Engineer: An isoleucine on a strand sits at the heart of this site on the arginine repressor from a Deltaproteobacteria bacterium.

The target sequence is: MKSRRRNLILKLVRDHQISNQEQLQELLGAQGFDVNQGTLSRDLRGLGVVKRPTADGGARYVRAQPLADHELALANLRALLREVIASQNLLVIKTRVGGAQPVALALDQLLPHGLVGTIAGDDTVLGIVAETTEPQETIEAIWSLVDEGLVNA

The starting minibinder, 74 residues long, is: SPRRRRSRRMSEAEIERIKRALEAKGYDDLGERFADALRRGDVDEFARLAREMGSEAANIVVTTVAEIVAEQQQ

This is the structural model for those sequences.
Amino acid sequence: MKSRRRNLILKLVRDHQISNQEQLQELLGAQGFDVNQGTLSRDLRGLGVVKRPTADGGARYVRAQPLADHELALANLRALLREVIASQNLLVIKTRVGGAQPVALALDQLLPHGLVGTIAGDDTVLGIVAETTEPQETIEAIWSLVDEGLVNA
Amino acid sequence: SPRRRRSRRMSEAEIERIKRALEAKGYDDLGERFADALRRGDVDEFARLAREMGSEAANIVVTTVAEIVAEQQQ
């Protein structure tokens, strides 16, 4: 069923670092979906799944955000982010009062390198950095997104 | 891995402080899991717990961690 296949594709790209169609075909095959590359290519296009370059020179399939949502995420980050401090693999991200939820959402949409999760309070977001990433790299990625928002204004 | 790379870990006292803050509001299971994840540096467990947390538990964790980090910064 096309609907079941498409829902599984979205789950797989969300939950795994998938760099090419061959990897995705293998994961689908393990779940009982034998999909040729032509059908898979059409599925990815119809779902808005694109390859995103990663900071390490690789790539990952992600669901593309609408352009307006991307610009809003950058604007929120620029307006509300105040500080980013590392402790272990945790980032303490200070925001304006009431800004934690929009900042956490923006970070989840923009996917700065190494950031694997967030916990939002009221004026503070706790970011979770991948074990393989130095927290300072993620801090720099977050500030690069703030600078991108300024340029695209 | 170079033996000279170091990351600062929270002390056992700091980890217990987070655990106790959660326990005080009835989040004993969550507190234990979060403390264990901190001790091991288990990033995947952190991400899972982040998705499970309700707003009250999230505020406790975020506030307590922010206080600890502020004390480290002076």

Analyst: That is target I119, covered by the binder's A50, M53 and V62. Nearby, binder F46 meets target L90 and I128, while binder V65 and V69 cover target L126, I85 and V92. All structures and outcomes here are computed, not measured.

Engineer: Each trial edits the baseline, the best binder so far. V62, in helix 4, rests against target I119, G121 and T124. Is it correct that V62Y outperforms the baseline?

Analyst: No, it is predicted to underperform badly. No reliable pose emerges, so I can only infer that tyrosine is too bulky for this spot.

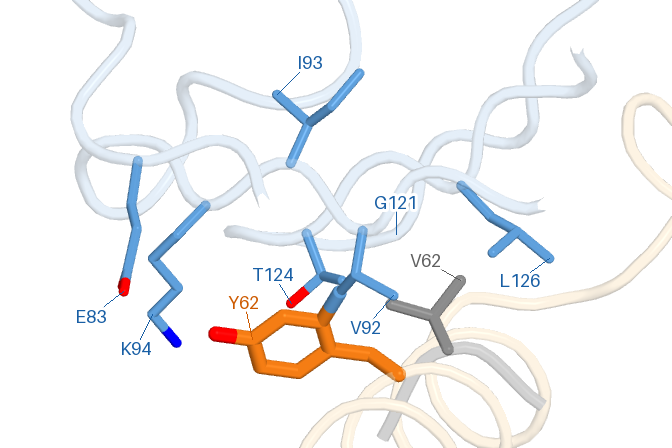
V62Y near target V92, G121, T124 and L126, with the old side chain gray, the new one orange and target residues blue. Only one of the repeated predictions is pictured each time, with dashes for its possible hydrogen bonds; the discussion ignores those that don't recur across predictions.

Engineer: Tell me what V62I, at that same patch, does to affinity.

Analyst: It lowers predicted affinity sharply, again without a dependable pose. Isoleucine adds just one carbon, which suggests a fit with little room to spare.

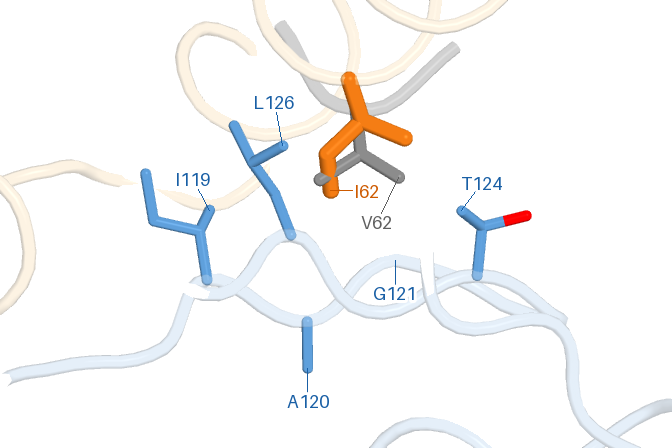
V62I beside target I119, G121, T124 and L126.

Engineer: Loop residue M10 grazes target S87 and Q88. After M10E together with V62S, does the binder attach better?

Analyst: No, it is predicted to attach far less well and cannot be placed with confidence. Serine may give up valine's nonpolar packing, but the glutamate could also contribute.

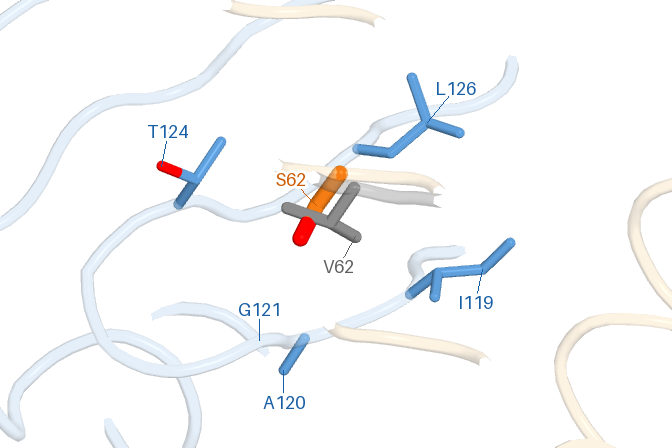
V62S beside target I119, G121, T124 and L126.

Engineer: R4, in the binder's N-terminal loop, has no lasting target contact. Is R4Y worth pursuing?

Analyst: Yes, predicted binding is far better, and it becomes the baseline. Y4 lies against target Q136 and I139. Binder R5 and S7 gain backbone hydrogen bonds with the backbone of target A86, and binder R3's backbone bonds to target W143. The ring probably anchors the loop so it can pair with the target strand.

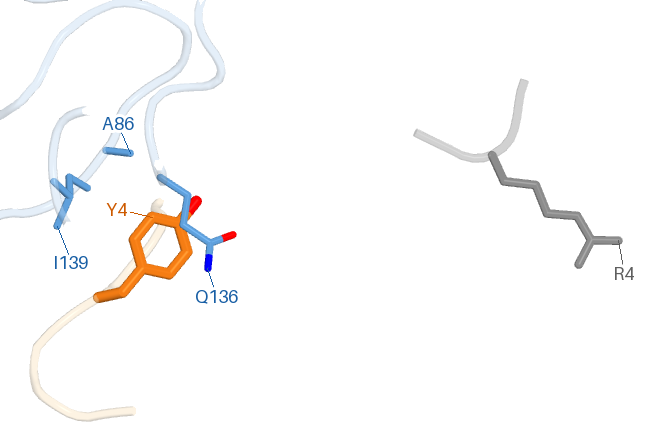
R4Y with target A86, Q136 and I139, the old binder laid onto the new pose.

Engineer: N59, in helix 4, brushes target G121 and D122. I need a binder at least as good as the baseline. Does N59K clear that bar?

Analyst: Yes, it is predicted to match it, though the edit is not kept. The lysine only skims target D122, apparently gaining little from the opposite charge.

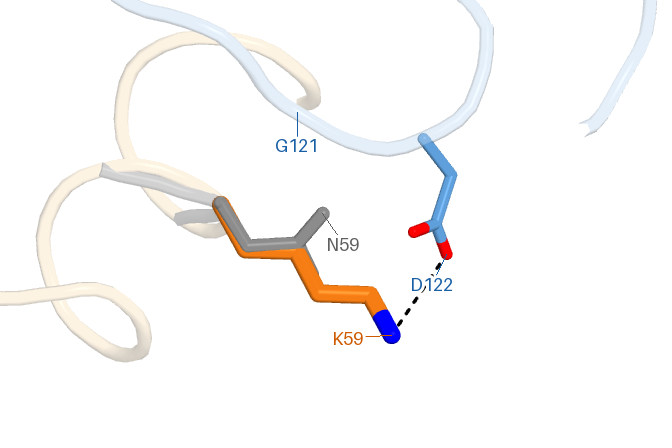
N59K near target G121 and D122.

Engineer: V43, in helix 3, sits against target N89 and E131. Does V43N give better affinity?

Analyst: No, much poorer predicted affinity. The asparagine hydrogen-bonds to target N89 and the backbone of target V129, and contacts target I128, A130 and E131. Binder R5 and L38 also gain contacts, but V62 loses target G121 and L126. Satisfying the amide may shift the binder away from its central packing.

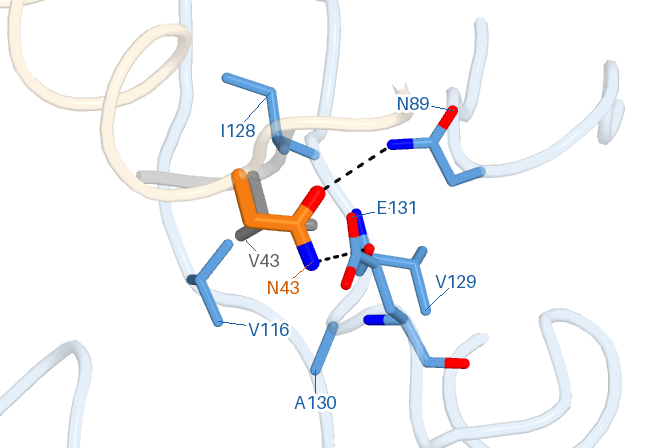
V43N with target N89 and I128 through E131, the old binder laid onto the new pose.

Engineer: A58, in helix 4, lightly touches target I119 and A120. Is it correct that A58S outperforms the baseline?

Analyst: No, predicted performance is on par, so alanine stays. Serine keeps the same marginal contacts, probably too faint to matter. Binder R51 also comes near the like-charged target K11, without evident cost.

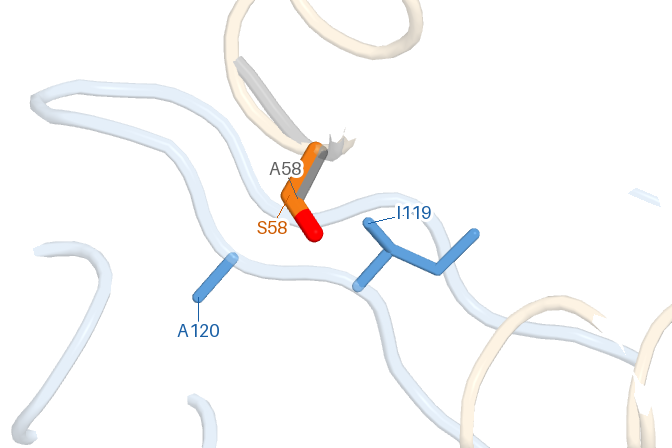
A58S with target I119 and A120, the old binder laid onto the new pose.

Engineer: Loop residue S7 pairs backbones with target A86, and its hydroxyl bonds to that backbone and to target S87. What does S7A do to affinity?

Analyst: It raises predicted affinity and is carried forward. A7 keeps the backbone pairing and nestles against target S87. The hydroxyl's bonds perhaps fail to repay the cost of shedding water.

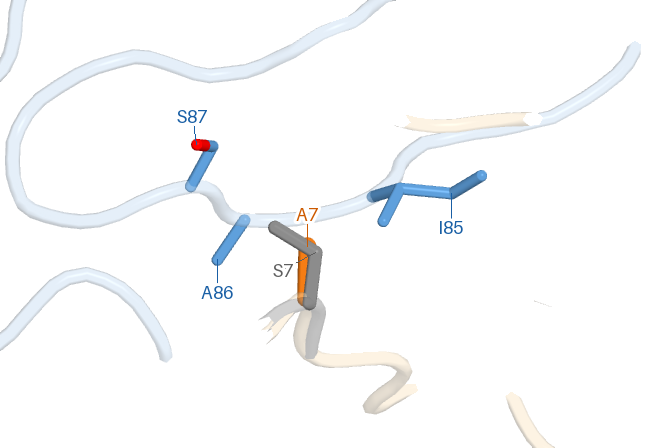
S7A alongside target I85, A86 and S87.

Engineer: G41, in a loop, just reaches target E131. After G41I, does the binder attach better?

Analyst: No, it is predicted to attach less well. Isoleucine contacts target Q88 and N89, but binder L38 loses its backbone bond to target Q88, and binder Q73 leaves target I85. This loop may need glycine's small size or flexibility.

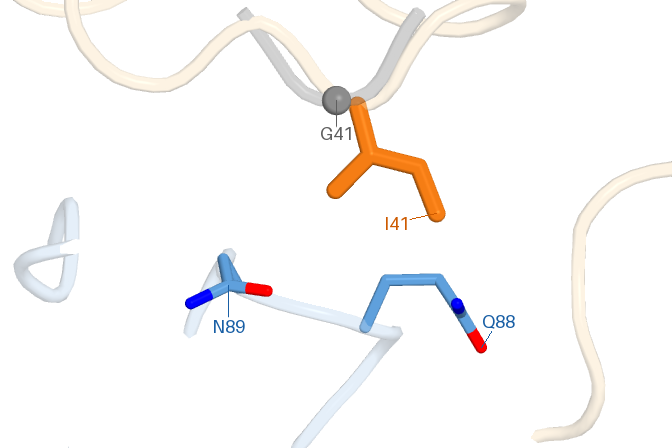
G41I beside target Q88 and N89.

Engineer: L38, in helix 2, makes that bond to target Q88, and V62 contacts target I119, G121, T124 and L126. Is L38R with V62F worth pursuing?

Analyst: No, predicted binding is far worse, with no trustworthy pose. Crowding by phenylalanine would fit the other results at position 62, though neither edit is isolated.

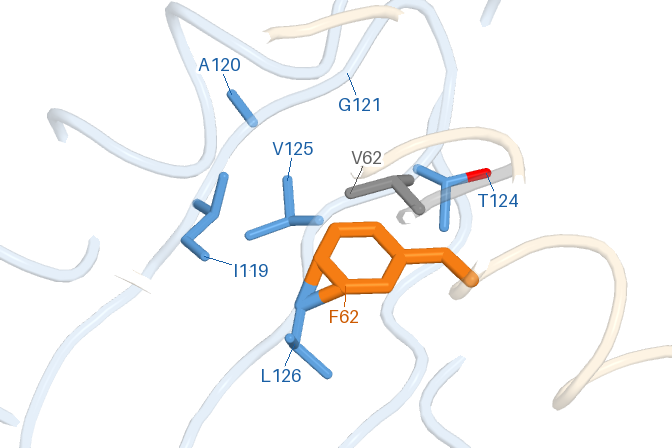
V62F among target I119, G121, T124 and L126.

Engineer: Loop residue R6 grazes target I85, A86, E134 and Q136, while V43 leans on target N89, V129 and E131. Is R6V with V43A at least as good as the baseline?

Analyst: Yes, it is predicted to surpass it, and both edits are kept. V6 only brushes target A86. A43 sits on target A130 and bonds through its backbone to target E131. Binder Y4 and R5 gain contacts with target V84, and G41's backbone bonds to target N89, although Q73 leaves target I85. Smaller side chains may allow closer seating, but the credit cannot be divided.

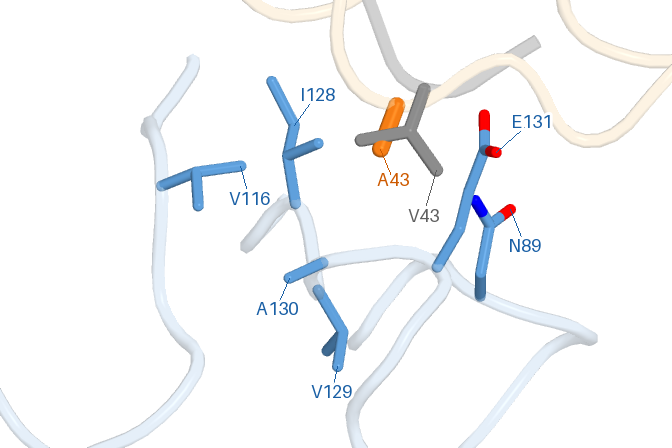
V43A near target N89, V129, A130 and E131.

Engineer: S55, in helix 4, has no consistent target contact. Does S55R give better affinity?

Analyst: No, about equal predicted affinity, so the baseline stands. The arginine scarcely reaches target Q101 and probably remains mostly in water.

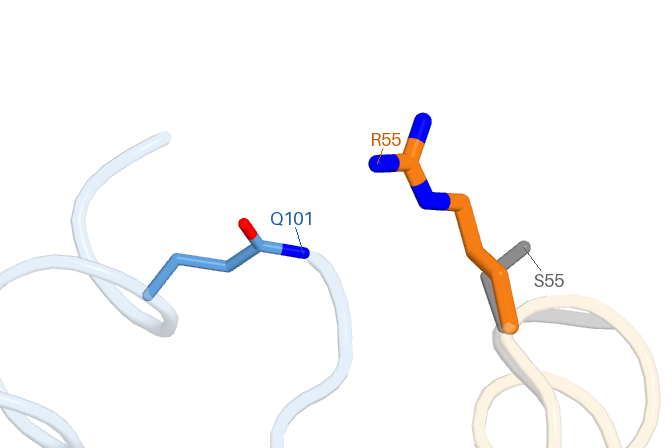
S55R near target Q101.

Engineer: M10 now bonds through its backbone to target Q88. Is it correct that M10T outperforms the baseline?

Analyst: No, it underperforms by a wide predicted margin. Threonine keeps that bond and adds one to target S87, but binder A7 loses its packing there, and G41 loses its bond to target N89. A polar side chain here may unsettle the neighbouring contacts.

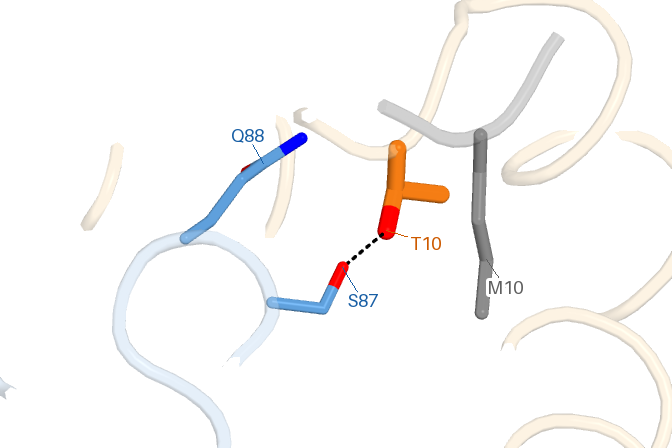
M10T beside target S87 and Q88.

Engineer: D44, in helix 3, has slight contact with target E131. Tell me what D44S does to affinity.

Analyst: It leaves predicted affinity about unchanged and is not adopted. Serine skims target A55, D56 and E131, and binder Y4 gains a hydrogen bond to target Q136. The lost charge seems too peripheral to matter.

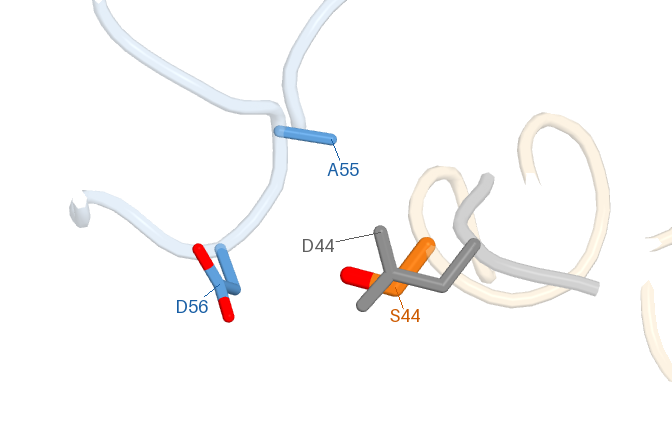
D44S near target A55 and D56.

Engineer: In helix 3, A50 rests on target I119, while R51 has no steady partner. After A50T with R51D, does the binder attach better?

Analyst: No, it is expected to attach less well. T50 still meets target I119, and D51 contacts the target's R4. Threonine might crowd the patch, but the contacts neither explain the loss nor single out an edit.

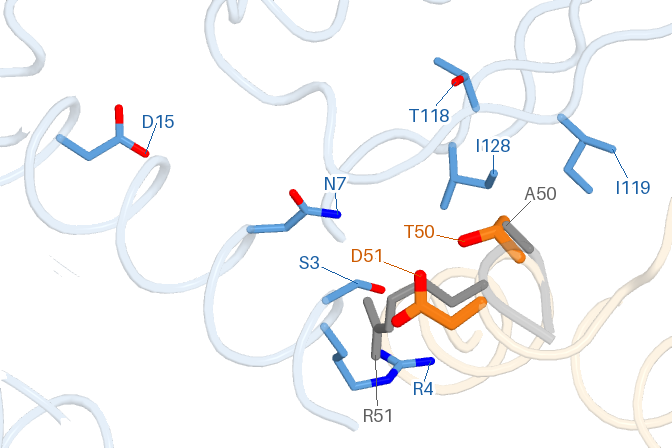
A50T and R51D with target R4, T118, I119 and I128.

Engineer: Loop residue R3 lies against target W143, bonds to it through the backbone, and forms a salt bridge with target D147. Is R3F worth pursuing?

Analyst: No, predicted binding is worse. Phenylalanine retains both contacts with target W143 and adds backbone pairing with target V84. It cannot form the salt bridge, which is the likely cost.

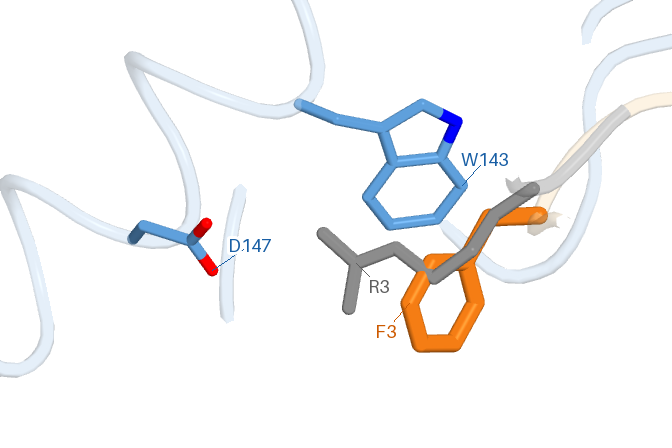
R3F beside target W143 and D147.

Engineer: F46, in helix 3, covers target L90 and I128, and N59 brushes target A120, G121 and D122. Does F46L with N59H at least equal the baseline?

Analyst: Yes, it is predicted to match it, but neither edit is kept. L46 holds only target I128, H59 has no stable contact, and G41 loses its bond to target N89. Binder F34, L38 and A47 pick up target I119, L90 and V116 respectively, which may compensate.

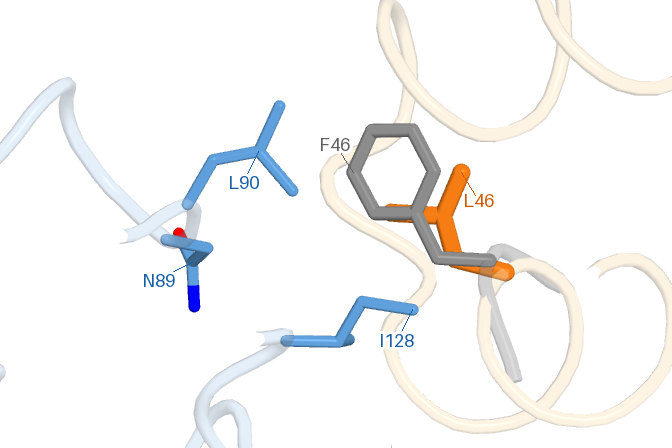
F46L near target N89, L90 and I128.

Engineer: M10 has its backbone bond to target Q88, and A58 grazes target I119 and A120. Does M10Q with A58S give better affinity?

Analyst: No, poorer predicted affinity. Q10 bonds to target S87 and loses the bond to target Q88, while S58 touches what alanine does. Since A58S alone is neutral on an earlier baseline, suspicion falls on another polar replacement for methionine.

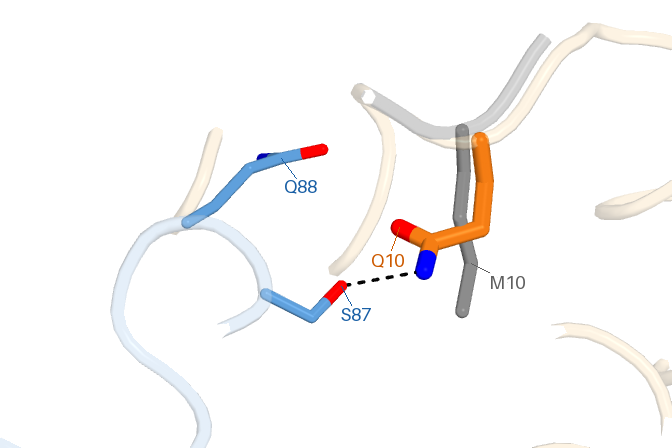
M10Q beside target S87 and Q88.

Engineer: Loop residue R9 leans on target Q88. Is it correct that R9P outperforms the baseline?

Analyst: No, predicted performance is on par, and arginine stays. Proline also rests on target Q88, suggesting that this contact needs no positive charge.

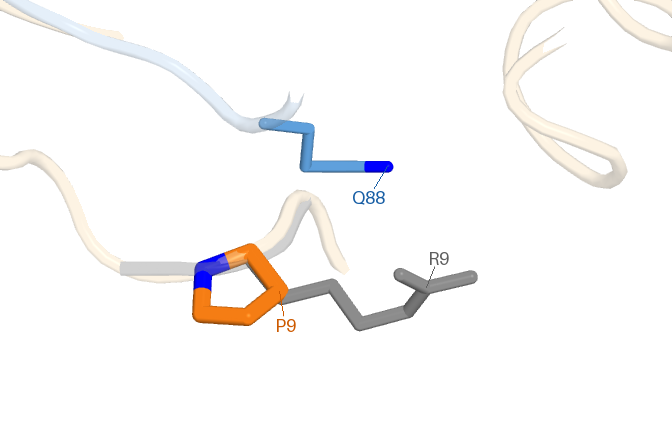
R9P beside target Q88.

Engineer: Which design is best overall?

Analyst: The one carrying R4Y, R6V, S7A and V43A. It is predicted to bind far better than the start, with a confidently modelled interface.

Its sequence is: SPRYRVARRMSEAEIERIKRALEAKGYDDLGERFADALRRGDADEFARLAREMGSEAANIVVTTVAEIVAEQQQ

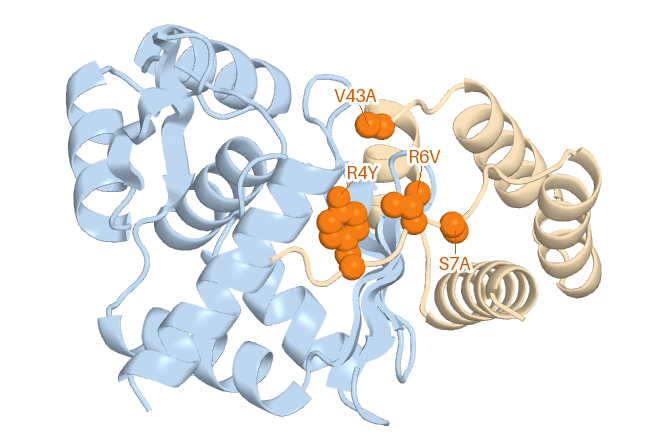
The whole final complex, with the target pale blue, the binder pale orange and side chains that differ from the start as orange spheres.

Engineer: What does this target want from a binder?

Analyst: The predictions favor a close nonpolar fit over target I119, L126 and I128, supplied by binder F46, A50, M53, V62 and V65, with V69 covering target I85 and V92. Position 62 appears to need valine, since even isoleucine fares far worse. Position 46 tolerates leucine, at least alongside N59H.

They also favor an N-terminal loop that pairs backbones with target V84 and A86. That loop does best with tyrosine at 4 against target Q136 and I139, arginine at 3 reaching target D147, and alanine at 7. Around the target loops holding Q88, N89 and E131, the preferred binder has methionine at 10, glycine at 41 and a small nonpolar residue at 43, though alanine's gain there is shared with R6V.

They disfavor extra bulk at binder positions 41 and 62 and polar replacements at 10 and 43, where a new hydrogen bond comes with lost contacts. Edits at the fringe positions 44, 55, 58 and 59, or proline at 9, make little predicted difference.